Antibody variants against an ArsR family regulator

The target is a DNA-binding transcriptional regulator of the ArsR family, from the Rhizobium/Agrobacterium group.

Target sequence: MFDVANSASLLDAMSNPRRLEVLQILSEREVSVGELSAKIGLSQSALSQQLAKLRQKRLVNTRRDALTIYYSCDNPAVLRMLTALRDVYAPSAQLPRAS

The binder is an antibody Fv with VH and VL chains, starting from: VH: QVQLQESGPGLVKPSQTLSLTCSFSGFSLSTGFIAVGWIRQPSGKGLEWLAHINDDSFEKYNPSLKSRLTISKDTSKNQVSLKITSVTAADTAVYFCARLLQLEGAFDSWGQGTLVTVSS VL: DIQMTQSTSSLSASVGDRVTITCRASQSIDGYLNWYQQKPGKAVKLLIYWADRLQSGVPSRFSGSGSGTDYTLTISSLQQEDFATYFCQQYRGFRATFGQGTKLEIK

The site combines a polar, charged patch (target Gln24 to Glu30, with Lys39), a strand and loop around target Asp74, a helix face running from target Pro76 to Arg86, and the tail around target Leu95. Binder residues always carry a VH or VL label, and numbering is sequential along each chain, following no antibody scheme. All structures and outcomes here come from computational prediction, and none is measured.

The first variant is VH Gly32Ser, in CDR-H1, where the glycine only grazes target Glu28. The predicted effect is positive, and the edit is kept. The serine itself just brushes target Glu28 and Leu95, but VH Phe33 now reaches target Ser27, and VH Asn54 rests against target Glu28 and hydrogen bonds to it. Serine allows fewer backbone conformations than glycine, so it may help by steadying the loop and positioning its neighbours.

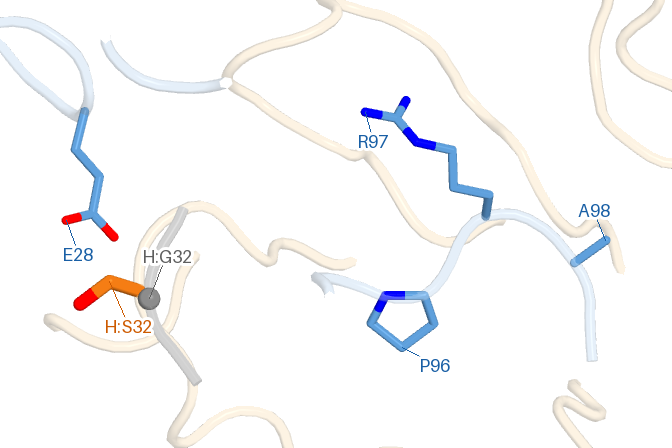
VH Gly32Ser near target Glu28, Pro96, Arg97 and Ala98, with the old side chain in gray, the new one in orange and target residues in blue. Only one of the repeated predictions is pictured each time, with dashes for its possible hydrogen bonds; a bond that most other predictions lack is treated as absent in the text.

VH Asn54Tyr, in CDR-H2, replaces the asparagine that now hydrogen bonds to target Glu28. Predicted binding is far weaker, and the asparagine stays. The complex has no reliable modelled arrangement, so new contacts cannot be read. A large aromatic ring probably does not fit where the short amide sits.

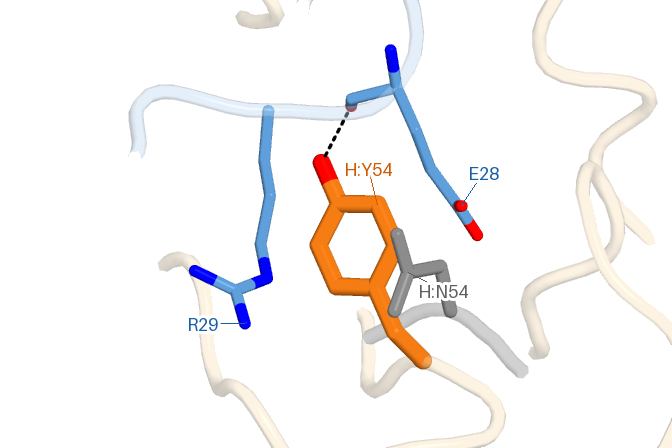
VH Asn54Tyr beside target Glu28 and Arg29.

In CDR-L3, VL Arg92Asn changes a residue that forms a salt bridge with target Asp74. This variant scores far below the best design so far, and its placement on the target is uncertain. Asparagine has neither the charge nor the reach of arginine, which suggests that the salt bridge is an anchor.

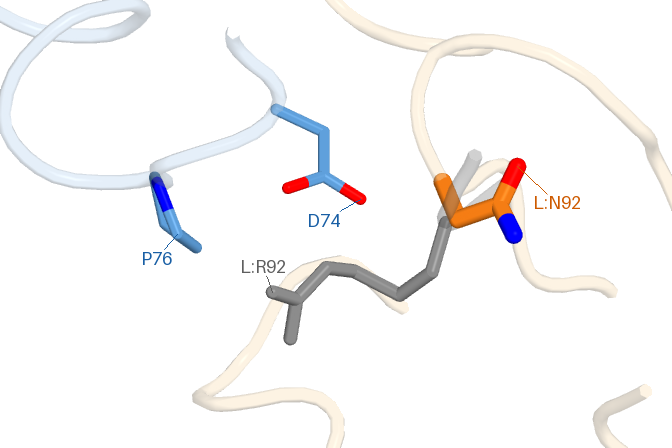
VL Arg92Asn laid onto the earlier design's pose, with target Asp74 and Pro76.

VH Leu103Ile alters a CDR-H3 residue lying against target Leu82 and Thr83. Predicted binding is greatly reduced. The isoleucine contacts target Leu79 instead, VH Glu104 loses its salt bridge with target Arg86, and VL Trp50 comes off target Thr83. Fresh contacts elsewhere, such as VL Gln55 with target Ala98, do not compensate. Isoleucine matches leucine in size but branches closer to the backbone, and that difference in shape may unseat the loop from the helix.

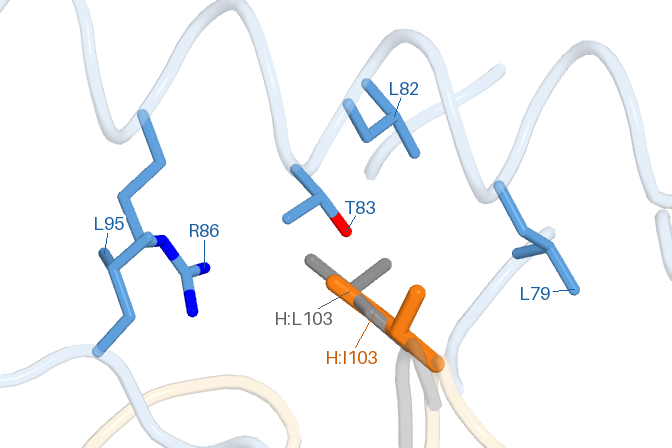
VH Leu103Ile among target Leu79, Leu82, Thr83 and Arg86.

VL Trp50Lys replaces a CDR-L2 tryptophan that covers target Arg80 and Thr83 and makes a backbone hydrogen bond to that arginine. The predicted effect is strongly negative. The lysine hardly reaches target Thr83, and the antibody shifts on the target. The likely cost is the loss of a broad, flat packing surface, perhaps compounded by bringing a positive charge near target Arg80.

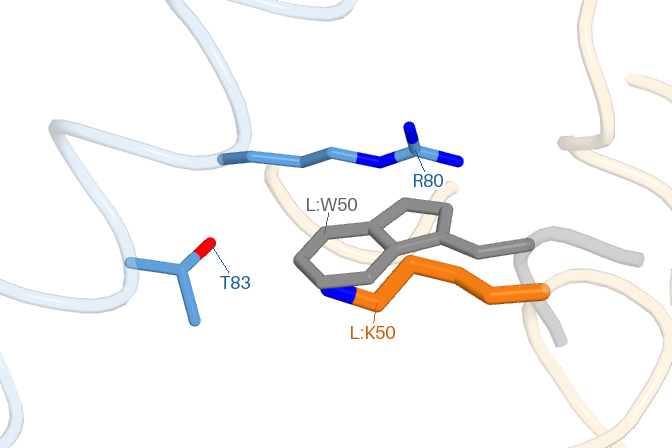
VL Trp50Lys with target Arg80 and Thr83.

Back in CDR-H1, VH Thr31Leu changes a threonine resting on target Leu95. Predicted binding is essentially unchanged, and the edit is not kept. The leucine finds no lasting partner, and the contacts of VH Phe33 with target Ser27 and of VH Asn54 with target Glu28 disappear. These are the contacts that arrived with VH Ser32, so they may not be the whole explanation for that earlier gain.

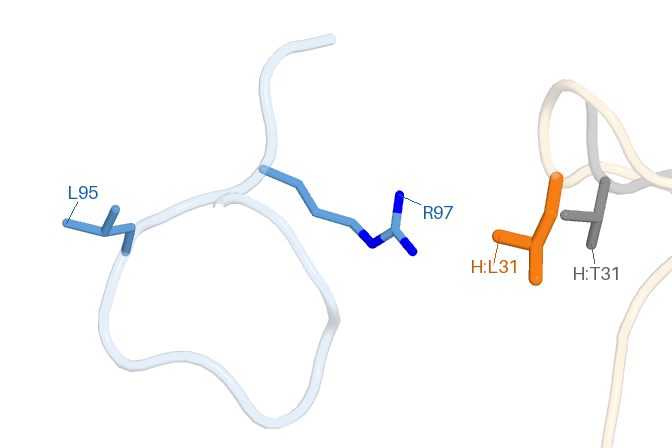
VH Thr31Leu near target Leu95 and Arg97.

The next variant is VH Arg99Gly/VL Ser56Thr, in CDR-H3 and CDR-L2. Neither original residue touches the target consistently at this stage. The pair scores far below the best design so far and yields no dependable pose. Contacts do not explain this, and the edits cannot be judged separately, although a glycine at the base of CDR-H3 could loosen that loop.

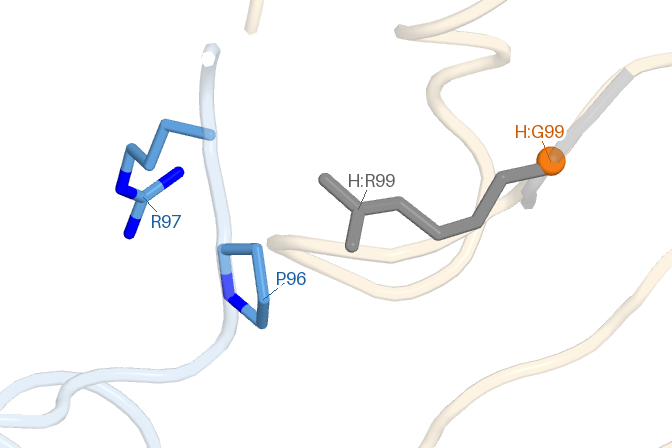
VH Arg99Gly laid onto the earlier design's pose, with target Pro96 and Arg97.

VL Arg92Asp reverses the charge of the residue paired with target Asp74. Predicted binding is much weaker, and the antibody cannot be placed with confidence. Facing carboxylates would repel, but neutral asparagine also fares badly here, so the loss of arginine is the simplest explanation for both.

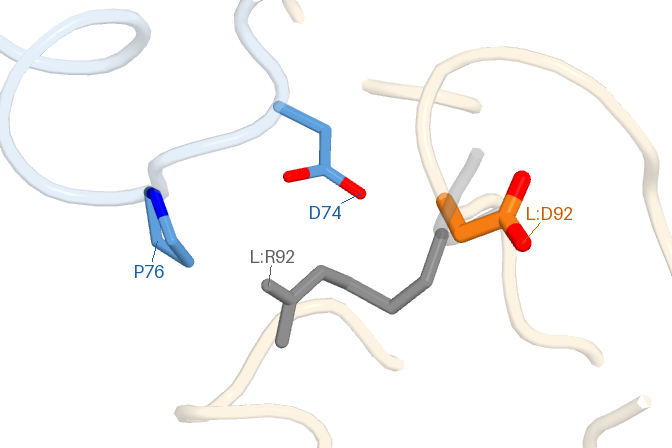
VL Arg92Asp laid onto the earlier design's pose, with target Asp74 and Pro76.

VL Tyr32Gln, in CDR-L1, replaces a ring that lies against target Pro76 and Leu79. Predicted binding is improved, and this edit joins VH Gly32Ser in the best design so far. The glutamine retains only the contact with target Pro76. Elsewhere, VL Gly93 loses a backbone hydrogen bond to target Asp74, and VH Asn54 loses its packing against target Glu28. The contacts do not account for the gain, though a slimmer, flexible side chain may fit more easily at the start of the helix.

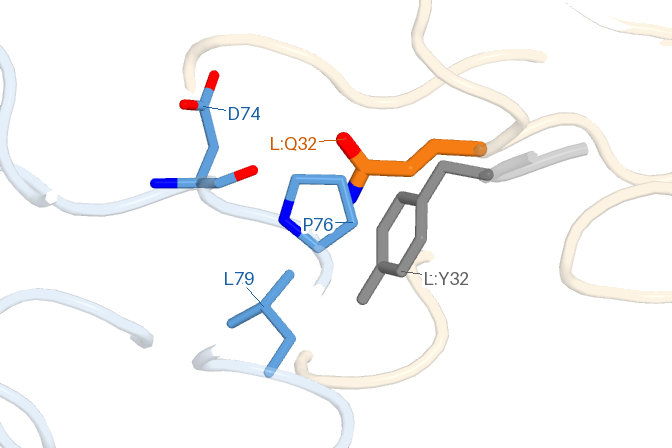
VL Tyr32Gln with target Asp74, Pro76 and Leu79.

VH Glu104Gln puts an amide in place of the CDR-H3 carboxylate that pairs with target Arg86. The variant scores about level with the best design so far, and the glutamate stays. The glutamine only skims target Thr83, while VH Ser32 and VH Phe33 pick up contacts with target Arg86. The salt bridge therefore seems dispensable, possibly because CDR-H1 can engage the same arginine.

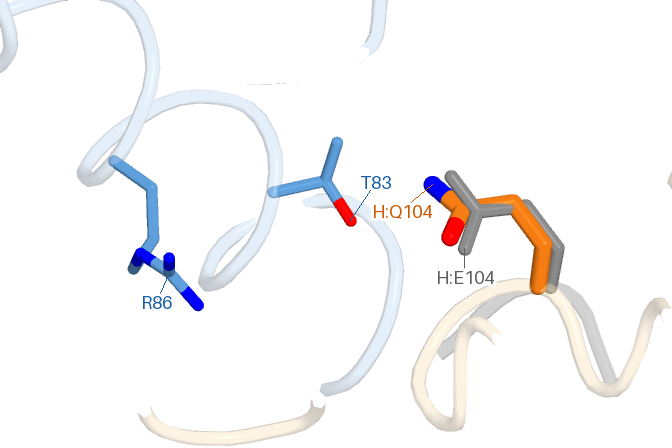
VH Glu104Gln beside target Thr83 and Arg86.

VL Gln32Asp revisits the newly installed glutamine, which touches target Pro76. The predicted effect is negative, so glutamine is retained. The aspartate keeps that contact and even adds a salt bridge with target Arg80. Its charge may be costly to shield from water, or poorly placed so near target Asp74. An added salt bridge is not necessarily a net gain.

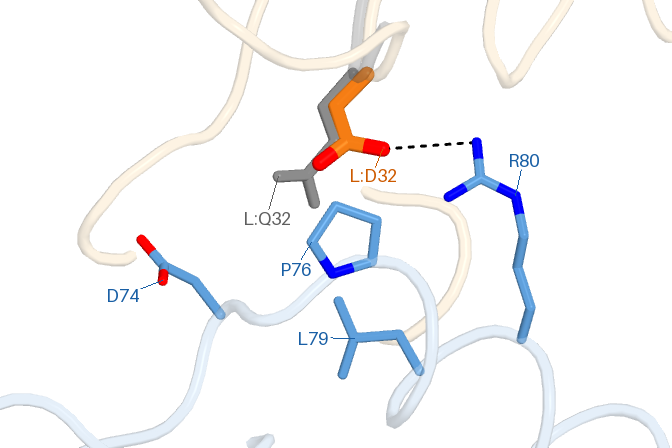
VL Gln32Asp with target Asp74, Pro76, Leu79 and Arg80.

In CDR-H2, VH Asp56Trp replaces an aspartate that forms salt bridges with target Arg29 and Lys39. Predicted binding is sharply reduced. The tryptophan lies against both residues and target Ile25 as well, but it cannot balance their charge. This basic patch appears to need an acidic partner more than extra packing.

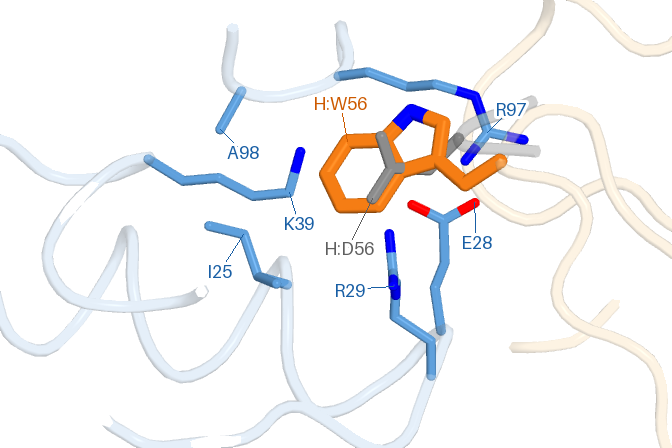
VH Asp56Trp near target Ile25, Glu28, Arg29 and Lys39.

VH Arg99Met changes the arginine at the base of CDR-H3, which by now lightly touches target Pro96 and Arg97. It scores below the best design so far. The methionine makes no consistent target contact, and VH Asn54 loses a hydrogen bond to the backbone of target Glu28. The arginine may help shape the loop or hold the target's tail, a reading that also fits the earlier variant with glycine here.

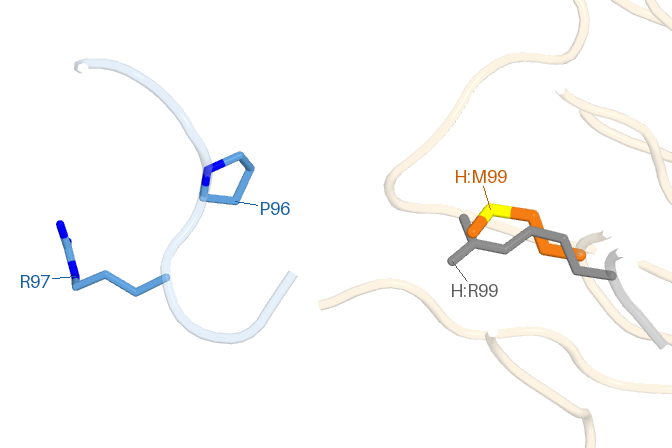
VH Arg99Met with target Pro96 and Arg97.

VH Phe33Asn/Asp55Ser edits CDR-H1 and CDR-H2 together. The phenylalanine lies across target Gln24, Ser27 and Glu28, with a backbone hydrogen bond to the glutamate, and the aspartate sits close to that same negative charge. Predicted binding is stronger, and both edits are carried forward. VH Asn33 keeps the contacts with target Glu28 and hydrogen bonds to target Gln24 and Ser27, while VH Ser55 has no regular partner. Across the interface, VL Gln32 gains a hydrogen bond to the backbone of target Asp74, and VL Trp50 reaches target Leu79, although VH Asn54 loses its bond to target Glu28. A better polar match and relief of charge repulsion are both plausible, and neither edit can be credited alone.

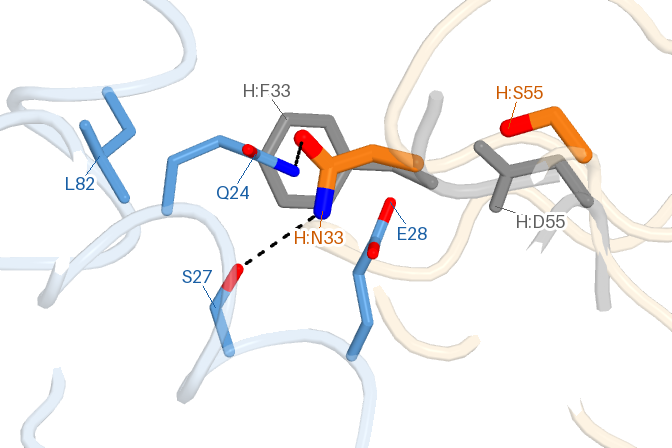
VH Phe33Asn/Asp55Ser with target Gln24, Ser27, Glu28 and Leu82.

VL Ser56Lys changes a CDR-L2 serine that now rests against target Arg97. The predicted effect is roughly neutral, and the serine stays. The lysine makes no persistent contact and may simply point into solvent, suggesting that this peripheral contact contributes little.

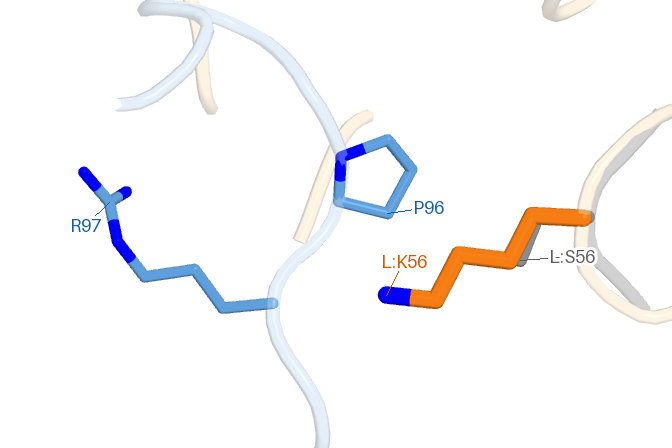
VL Ser56Lys near target Pro96 and Arg97.

VH Thr31Ile replaces a threonine that is now in only glancing contact with target Ala93 and Leu95. Predicted binding is about the same, and the edit is set aside. The isoleucine brushes target Leu95, while VH Gln1 and VH Val2 meet target Ser99 and Ala98, respectively. As with leucine, a more hydrophobic side chain seems to find little to grip here.

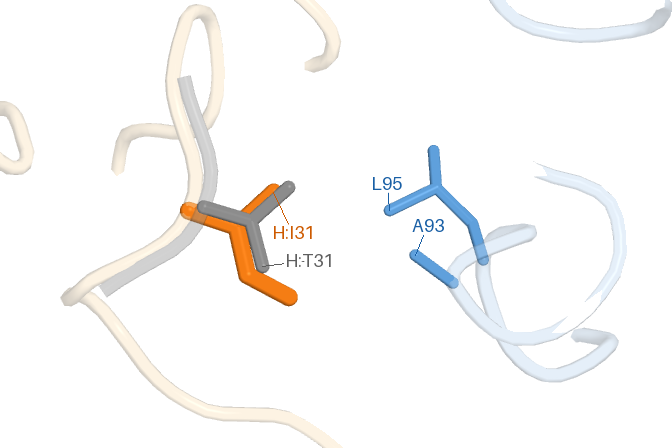
VH Thr31Ile beside target Ala93 and Leu95.

VH Gly26Trp/VL Arg92Asn changes a CDR-H1 glycine that grazes target Pro96, along with the arginine paired with target Asp74. The variant scores far below the best design so far. The tryptophan finds no stable contact, and VL Asn92 makes a hydrogen bond to target Asp74 in place of the salt bridge. Some CDR-H2 contacts appear, but the hydrogen bonds from VH Asn33 to target Gln24 and from VL Gln32 to target Asp74 are lost. Since VL Arg92Asn alone is strongly unfavorable, it could explain the drop, leaving the tryptophan's effect unknown.

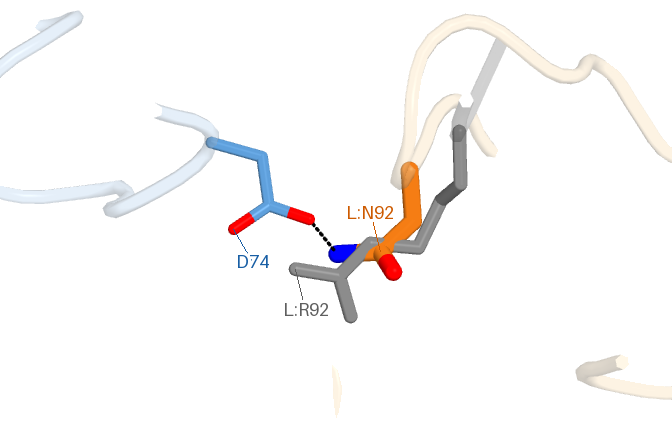
VL Arg92Asn with target Asp74.

The best design overall carries VH Gly32Ser/Phe33Asn/Asp55Ser and VL Tyr32Gln. It scores far above the starting design, and its interface is predicted with confidence.

Final sequence: VH: QVQLQESGPGLVKPSQTLSLTCSFSGFSLSTSNIAVGWIRQPSGKGLEWLAHINSDSFEKYNPSLKSRLTISKDTSKNQVSLKITSVTAADTAVYFCARLLQLEGAFDSWGQGTLVTVSS VL: DIQMTQSTSSLSASVGDRVTITCRASQSIDGQLNWYQQKPGKAVKLLIYWADRLQSGVPSRFSGSGSGTDYTLTISSLQQEDFATYFCQQYRGFRATFGQGTKLEIK

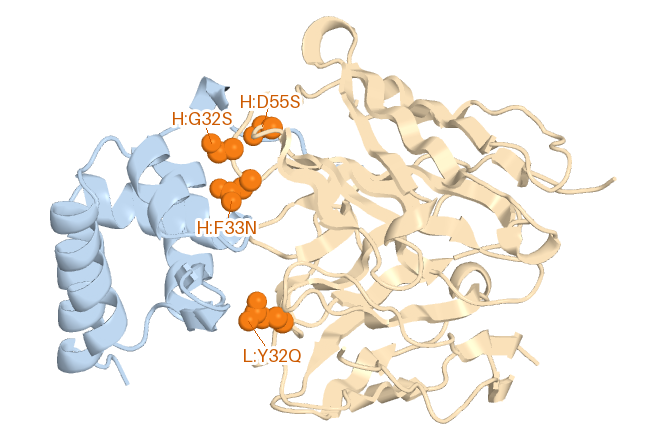
The whole final complex, with the target in pale blue, the binder in pale orange and the side chains that differ from the start as orange spheres.

The predictions favor a binder with charged anchors and closely fitted packing along the target's helix. The anchors are VL Arg92 against target Asp74, and VH Asp56 against target Arg29 and Lys39. The packing comes from VH Leu103 on target Leu82 and Thr83, and from the broad ring of VL Trp50 over target Leu79, Arg80 and Thr83. Around target Gln24 to Glu28, small, neutral, polar residues are favored: VH Ser32, VH Asn54, and VH Asn33 together with VH Ser55. Glutamine is preferred to tyrosine or aspartate at VL 32, and arginine is best retained at VH 99. VH Phe58, VH Gln102 and VL Phe94 also line the modelled interface, but no variant tests them.

The predictions argue against removing or reversing the anchoring charges, placing bulky aromatics at VH 54 or VH 56, putting lysine at VL 50, or even swapping leucine for isoleucine at VH 103. They leave more freedom at VH 31, VH 104 and VL 56, where the single edits tried make little difference to predicted binding.